The target was dihydrofolate reductase from Rhodospirillales: MLISLIVAAAANDVIGRDGQLPWHLPGDLRRFKQLTLGKPILMGRKTWESLPRRPLPGRDNLVISRGGMLGEHDGARWFTGLGAAVAWAQGSGAAELCVIGGAALFRETLPIADRLHLTRVESAVEGDTFMPPVGPDWAEVWSSAPLEENGLFYRYIDFEKAGG

The starting design was an 85-residue minibinder: MTVEEAEKKFKKVLKEYFGFSDKEVKVMVEVVKYSTRPSTFKFLMKKLLRRKRSEVSPEKYSEFERKAKELFKLMDEYKKLLEKQ

Predicted complex (target, then binder):
């Protein structure tokens, strides 16, 4: 099973403000759907609460929460931690697990991830939530041409874990 | 050996021999507790060891891989005890 991180981050590494994305990029939402459709998506409770639609259709929605009701409810599967969620996804026969945030979950999953799909928003943005540092083990393997939408410049950058 | 004793021994090998952090050890223990297949722990262990491959000699990495086989036997024992409660 591959483990992929999918994140949009500003030039100053902001990924959120007040539990929401600090931008509106319909093109990035389409890319996110293309990357995740038919695959399990893993998120923390705050990211779940931030979704424009819950659950996101056509994907197994996996939520990590330290409290509350576990198991299947609200159209999602709920876990106490990362290990339980990874065990379920692997046991289900998934070829790829997509980690979609937030910052704490990105930090926890970076050591075991294979791929990073970054949307780089090419301006600094005010925010309270940041993408954790991506170590020197990660190599850029592809980037898009620059894109513009809603007054923001952005591009897609794909990284892979350097094999050595 | 009790479940508690097996868990403590398993955590000790992960932390002291392999040098995994407390957070990484917690994830590994959760995988053993919640997995339906023994291969799930092996999958996770291989991913975490991959990080170390660029940090050590090929000989040292081969030692980690050999020691991981001993760890898998300890994992199997711990899992059996968990299933008996």
């Amino acid at each position: 099973m591959l483990i992929s991180l999918i994140v949009a981050a500003a030039a100053n590494d902001v990924i959120g403000r007040d539990g929401q994305l600090p931008w509106h990029l319909p093109g990035d939402l389409r890319r996110f759907k293309q990357l995740t459709l038919g695959k399990p998506i893993l998120m923390g409770r705050k990211t779940w609460e931030s979704l424009p639609r819950r659950p996101l259709p056509g994907r197994d929605n996996l939520v990590i929460s330290r409290g509350g009701m576990l198991g299947e409810h609200d159209g999602a599967r709920w876990f106490t931690g990362l290990g339980a969620a990874v065990a379920w996804a692997q046991g289900s026969g998934a070829a790829e697990l997509c980690v979609i945030g937030g910052a704490a979950l990105f930090r926890e999953t970076l050591p075991i991830a294979d791929r990073l799909h970054l949307t780089r928003v090419e301006s600094a943005v005010e925010g309270d939530t940041f993408m954790p540092p991506v170590g020197p083990d990660w190599a850029e393997v592809w980037s898009s041409a620059p894109l513009e939408e809603n007054g923001l410049f952005y591009r897609y950058i794909d990284f892979e874990k350097a094999g050595g | 050996m009790t479940v508690e004793e097996a868990e403590k021994k398993f955590k000790k090998v992960l932390k002291e021999y392999f040098g995994f952090s407390d957070k990484e050890v917690k994830v590994m223990v959760e995988v053993v507790k919640y997995s339906t297949r023994p291969s799930t722990f092996k999958f996770l262990m291989k991913k975490l060891l991959r990080r170390k491959r660029s940090e050590v000699s090929p000989e040292k990495y081969s030692e980690f891989e050999r020691k991981a086989k001993e760890l898998f036997k300890l994992m199997d024992e711990y899992k059996k005890l968990l299933e008996k409660q």

The site included the target's T80 to G91 stretch, its E108 to D114 stretch and both ends of its chain. From the binder's second helix, V27, E30, V31 and Y34 lay against target G81 to A84. From the third, T40, F43, L44 and L48 covered a largely nonpolar patch formed by target M1, I3, A87, Q90, P111 and I112, while K47 and R50 made salt bridges with target D114.

All structures and binding outcomes described here were computed, not measured. Each candidate was made from, and compared with, the best design up to that point, called the parent sequence.

Owing to V31K+Y34L+F43L, the modelled complex weakened greatly. In the parent, V31 had touched target G83, Y34 had covered A84, and F43 had rested against M1, I3 and Q90. The candidate could not be placed reliably on the target. Disturbing three packing positions at once may have been too much, but their shares could not be separated.

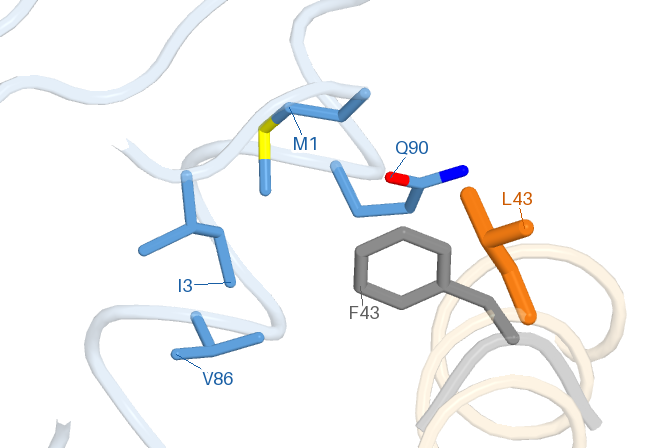
F43L laid onto the parent's pose, with the old side chain in gray, the new one in orange, and target M1, I3, V86 and Q90 in blue. The close-ups each come from a single predicted structure, whose polar contacts are dashed; the text goes by what most predictions agree on, which may be fewer bonds.

Per the model, E30Q probably impaired recognition of the target. Binder E30 had sat against target G81 and G83 and hydrogen-bonded to the G83 backbone, whereas glutamine gave no dependable binding arrangement. The two side chains are nearly the same size, so the result suggested that the charged carboxylate mattered, perhaps as a stronger acceptor for a backbone NH.

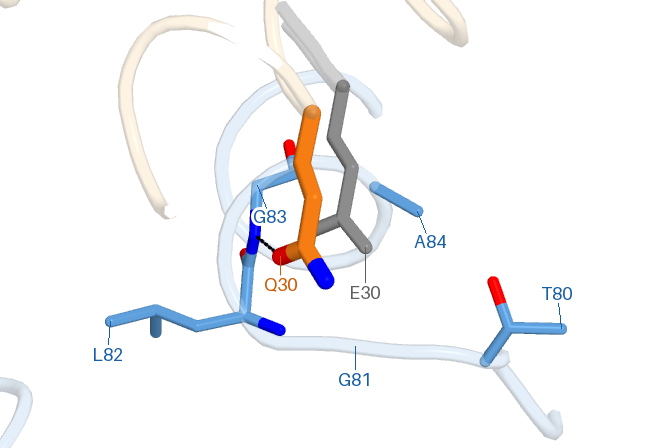
E30Q beside target residues T80 to A84.

For K23A+F43Y, the prediction was enhanced affinity, and this candidate became the parent sequence. Binder position 23 made no lasting contact before or after, and Y43 only grazed target M1, giving up the broader packing of phenylalanine. Elsewhere, binder K26 gained a salt bridge with target E108, and T40 left target A87. Binder K47 traded packing against I3 and I112 for packing against D114 and a hydrogen bond to the I112 backbone. The new polar contacts may have explained the gain, but neither substitution was tested alone.

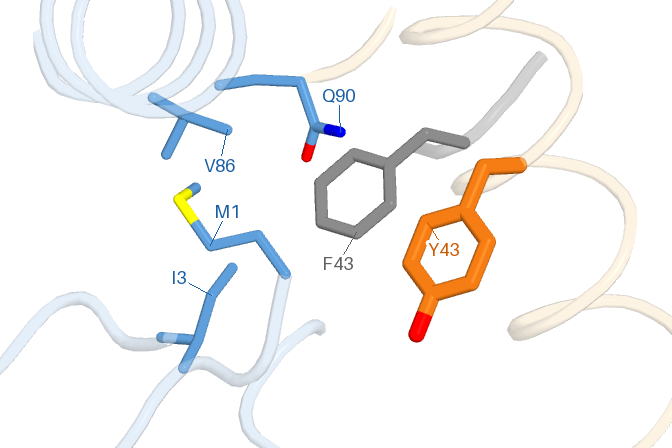
F43Y with target M1, I3, V86 and Q90.

Applied to this parent, V13A+Y34A+T40I was predicted to be highly detrimental to binding. Binder V13 had no stable contact with the target, while Y34 had met target A84 and T40 had met Q90. No trustworthy complex emerged. Removing the tyrosine ring was one plausible cause, although the other substitutions could have disturbed the fold or the fit.

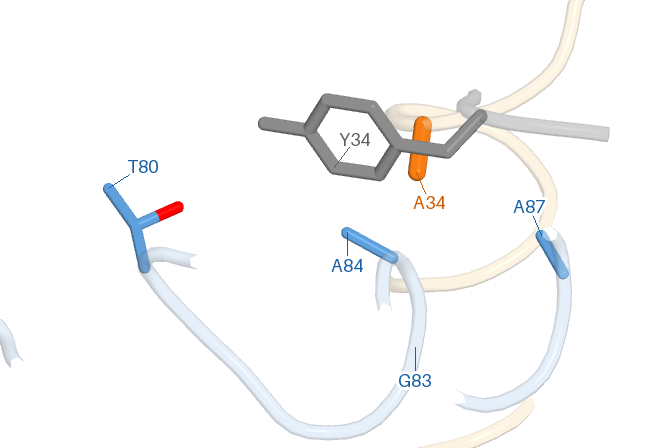
Y34A near target T80, G83, A84 and A87.

After E30K+L44Q, the binder showed a large loss in computed affinity and had no well-defined position on the target. In the parent, E30 had hydrogen-bonded to the backbone of target L82 and G83, and L44 had leaned on target I112. Lysine's side chain cannot accept such bonds, and glutamine is a polar partner for isoleucine, so either substitution could have contributed.

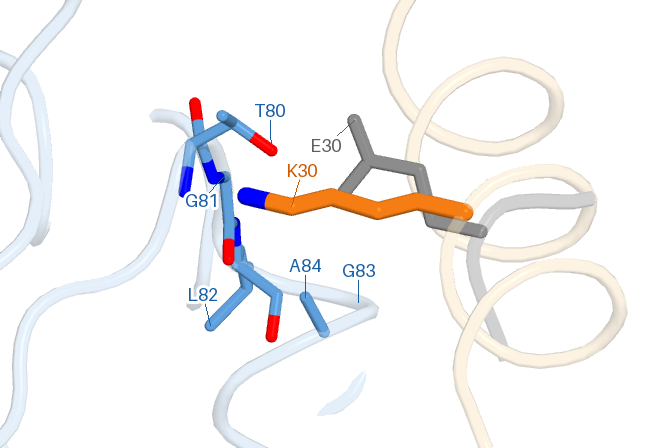
E30K laid onto the parent's pose, beside target T80 to A84.

With E24A+E30G+R51H, predicted binding came out far weaker than for the parent sequence. Binder E24 had touched target P111, and E30 had held the L82 and G83 backbone. Binder R51 had hydrogen-bonded to the backbone of target P111 and A113 and formed a salt bridge with D114, despite lying against the positive K161. All of these contacts were put at risk, and the resulting complex was too uncertain to show which mattered most.

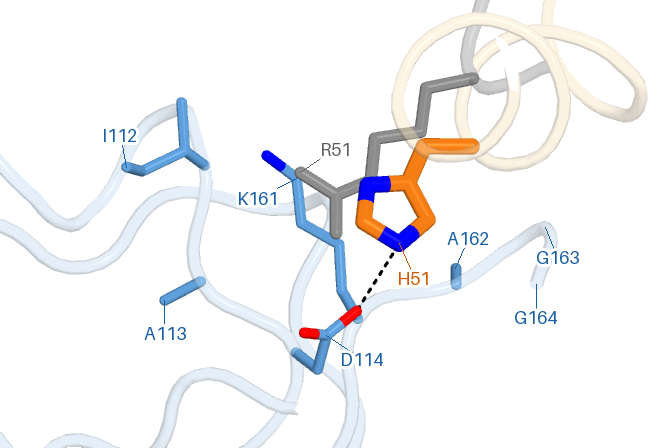
R51H among target I112 to D114 and K161 to G164.

Owing to E30M, the complex was expected to weaken sharply, and no reliable placement was found. Methionine offers a similar reach to glutamate but little hydrogen bonding. Together with E30Q, this implied that filling the space beside target L82 and G83 was not enough, and that their backbone favored a carboxylate.

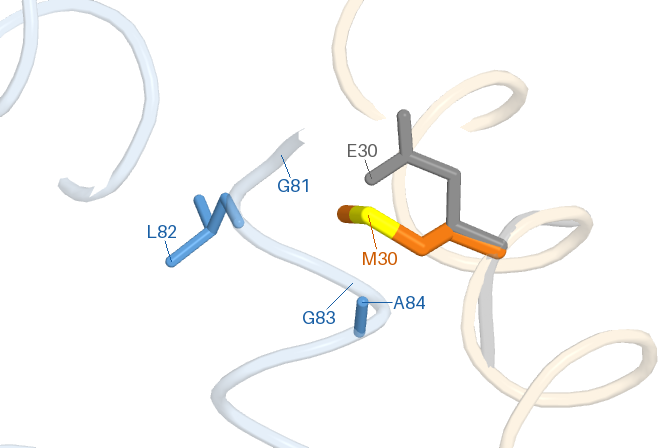
E30M laid onto the parent's pose, next to target G81 to A84.

Per the model, Y43W greatly enhanced recognition of the target, and it was carried forward. Where tyrosine had only brushed target M1, tryptophan packed against M1, V86 and Q90. As the only substitution, it could be given the credit. Its broad double ring probably filled this patch better, burying nonpolar surface that tyrosine had left uncovered.

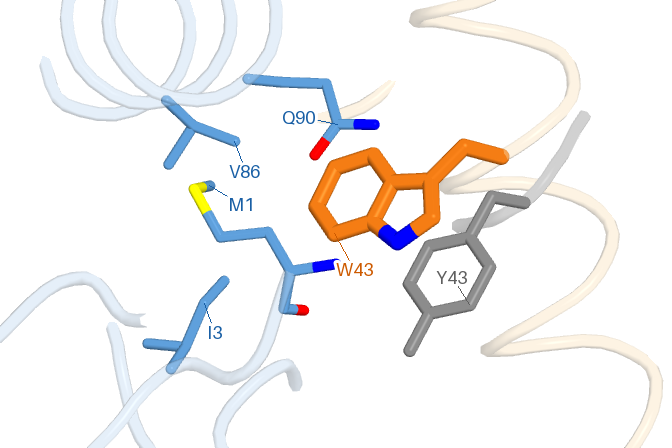
Y43W with target M1, I3, V86 and Q90.

For Y34Q+R50K+R51V, the prediction was much reduced affinity. Binder Y34 had hydrogen-bonded to target T80; Q34 bonded instead to the G83 and A84 backbone, while E30 lost its hold on G83. Binder position 50 gave up only a faint touch on target G163. V51 merely skimmed the target's last three residues, without arginine's hydrogen bonds or salt bridge, and the bridge from binder K26 to E108 also disappeared. These losses apparently outweighed new packing by binder A23 and L44.

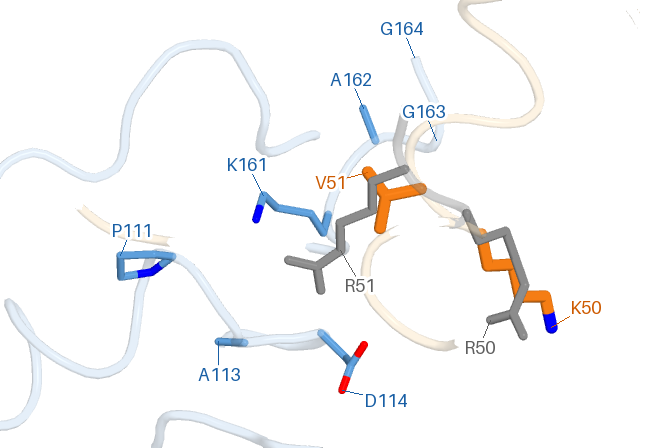
R51V and R50K near target P111, A113, D114 and K161 to G164.

Applied alone, R51F was predicted to be very harmful to binding. The ring lay against target I112, A113, D114 and K161, but could not reproduce arginine's backbone hydrogen bonds or its bridge to D114. Binder K47 also lost its bond to target I112. Two like-charge pairs appeared as well: binder K26 near target R66, and binder E55 near target D137. In this setting, the added packing seemed too little to offset the polar costs.

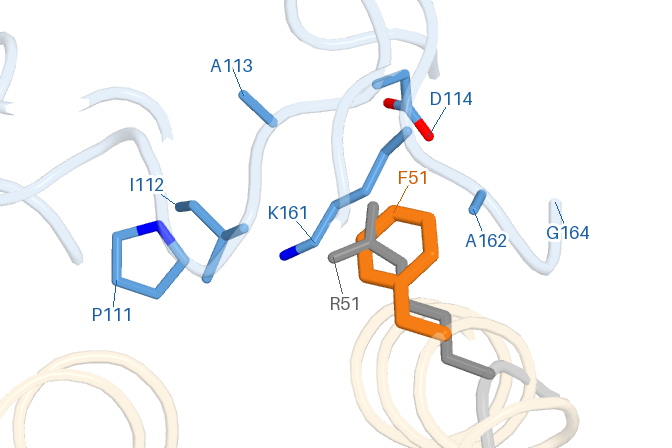
R51F beside target P111 to D114, K161, A162 and G164.

After K67N, the binder showed a loss in predicted affinity. This position, in the binder's fourth helix, had no persistent contact with the target as either lysine or asparagine, so the contacts did not explain the result. Asparagine generally suits helices less well than lysine, which offered one possible reason.

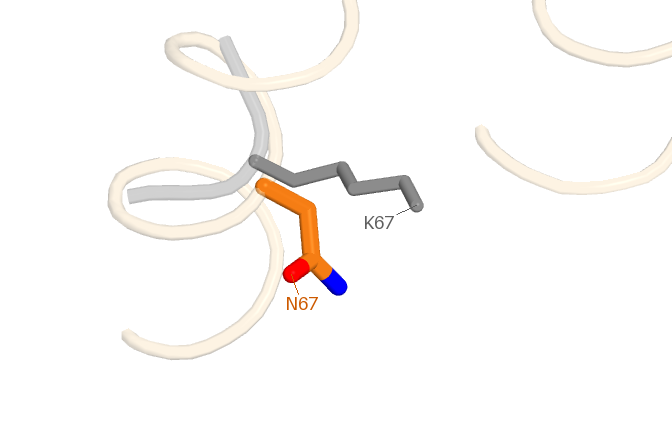
K67N, with no target residue close enough to be drawn.

With R51F+E55K+F72Y, modelled binding came out stronger, and all three substitutions entered the parent sequence. F51 again gave up arginine's polar contacts, this time packing against target I112, K161 and G164. Binder K55 formed a salt bridge with target D137, where the parent's E55 had made no steady contact, and K47 moved its backbone hydrogen bond from target I112 to M1. Binder position 72 stayed out of the interface.

The comparison with R51F alone was instructive: that candidate had brought E55 near the like-charged D137, so reversing the charge plausibly turned repulsion into attraction. A contribution from F72Y could not be excluded.

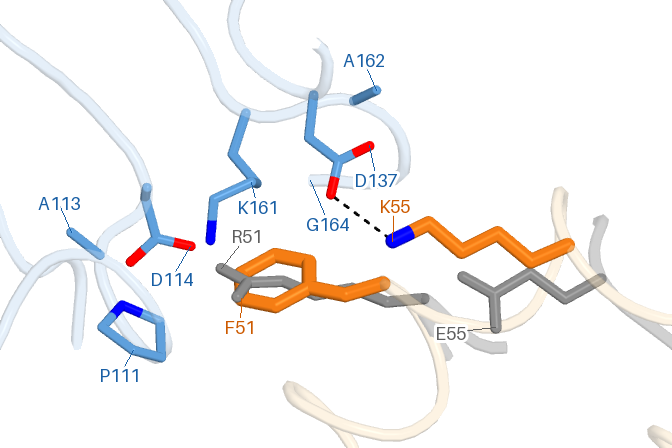
R51F and E55K with target residues including D114, D137, K161 and G164.

Owing to V31M+T40I+S62A, the computed complex weakened. Binder M31 reached target V86 and A87 in place of valine's contact with G83. I40 kept threonine's partners, target A87 and Q90, and binder position 62 remained uninvolved. The larger side chains may have fitted less comfortably against the target helix, but the contacts gave no clear cause.

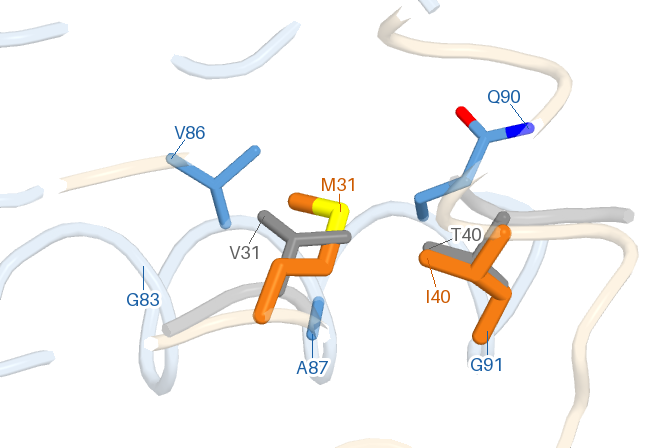
V31M and T40I along target G83, V86, A87, Q90 and G91.

Per the model, E24Q+T40I probably impaired recognition. Binder Q24 added a hydrogen bond to the backbone of target P111, I40 extended its packing to G91, and A23 and R37 picked up contacts too. However, binder K26 lost its bridge to target E108, V27 shifted from L82 to I112, and F51 came away from I112. The new contacts seemed to be worth less than those they displaced.

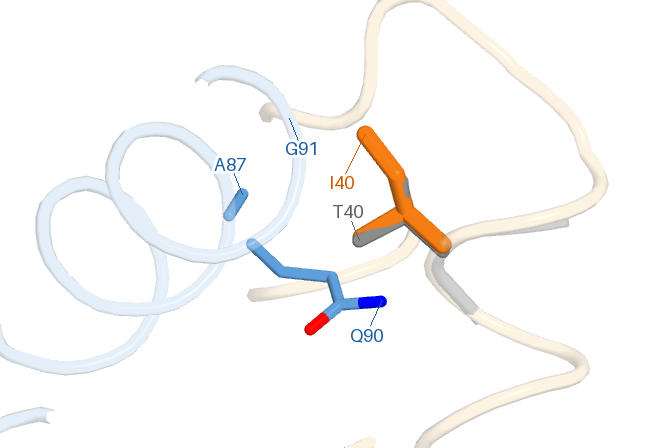
T40I next to target A87, Q90 and G91.

For V3A+V31M+K69E, the prediction was a steep drop in affinity. Binder positions 3 and 69 had no regular target partners before or after. M31 kept target G83 and added V86 and A87, but binder Y34 lost its hydrogen bond to T80, K47 switched from M1 to I112, and F51 left I112 while gaining D137 and G163. Methionine may have nudged the binder out of position, although indirect effects of the other two substitutions remained possible.

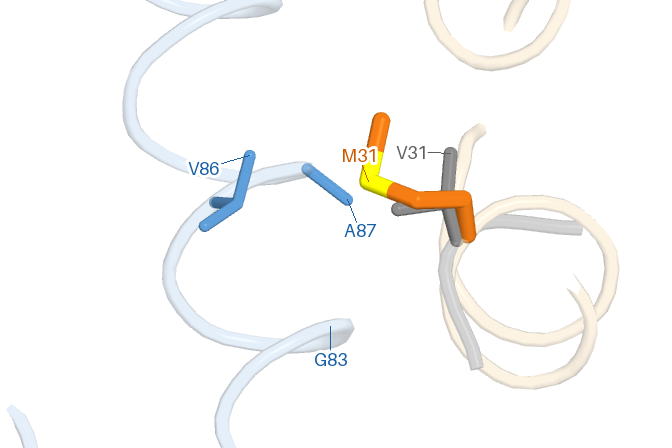
V31M beside target G83, V86 and A87.

The best design overall carried K23A+F43W+R51F+E55K+F72Y. Its interface was modelled with confidence, and it was predicted to bind far better than the starting design.

Its sequence was: MTVEEAEKKFKKVLKEYFGFSDAEVKVMVEVVKYSTRPSTFKWLMKKLLRFKRSKVSPEKYSEFERKAKELYKLMDEYKKLLEKQ

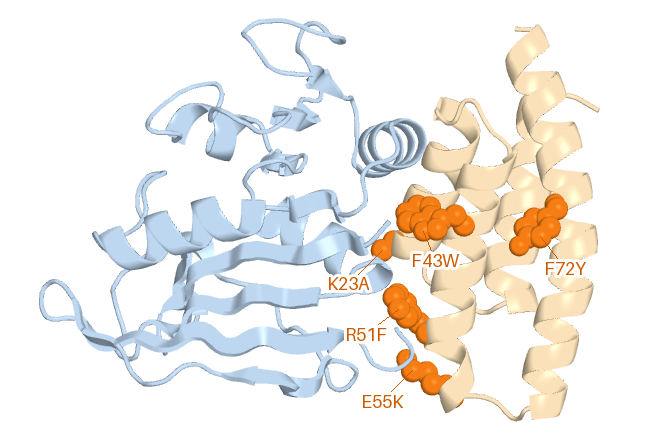
The whole final complex, with the target in pale blue, the binder in pale orange and the side chains that differ from the start as orange spheres.

Taken together, the predictions favored a binder with glutamate at position 30, facing the backbone around target G83, and tryptophan at 43, against target M1, V86 and Q90. Single substitutions supported both choices. Around them, the favored design kept nonpolar V27 and L48 against target L82 and I112, and set lysines at 26, 47 and 55 opposite the acidic E108, D114 and D137. Binder position 51 suited either arginine, bridging to target D114, or phenylalanine when accompanied by E55K+F72Y.

The predictions also leaned toward keeping the binder's compact V31, aromatic Y34 and small, polar T40, though these were only ever changed in combinations. They argued against removing the carboxylate at 30, replacing R51 without compensation, bringing an acidic side chain near target D137, and placing asparagine at binder position 67, even though it lay outside the interface.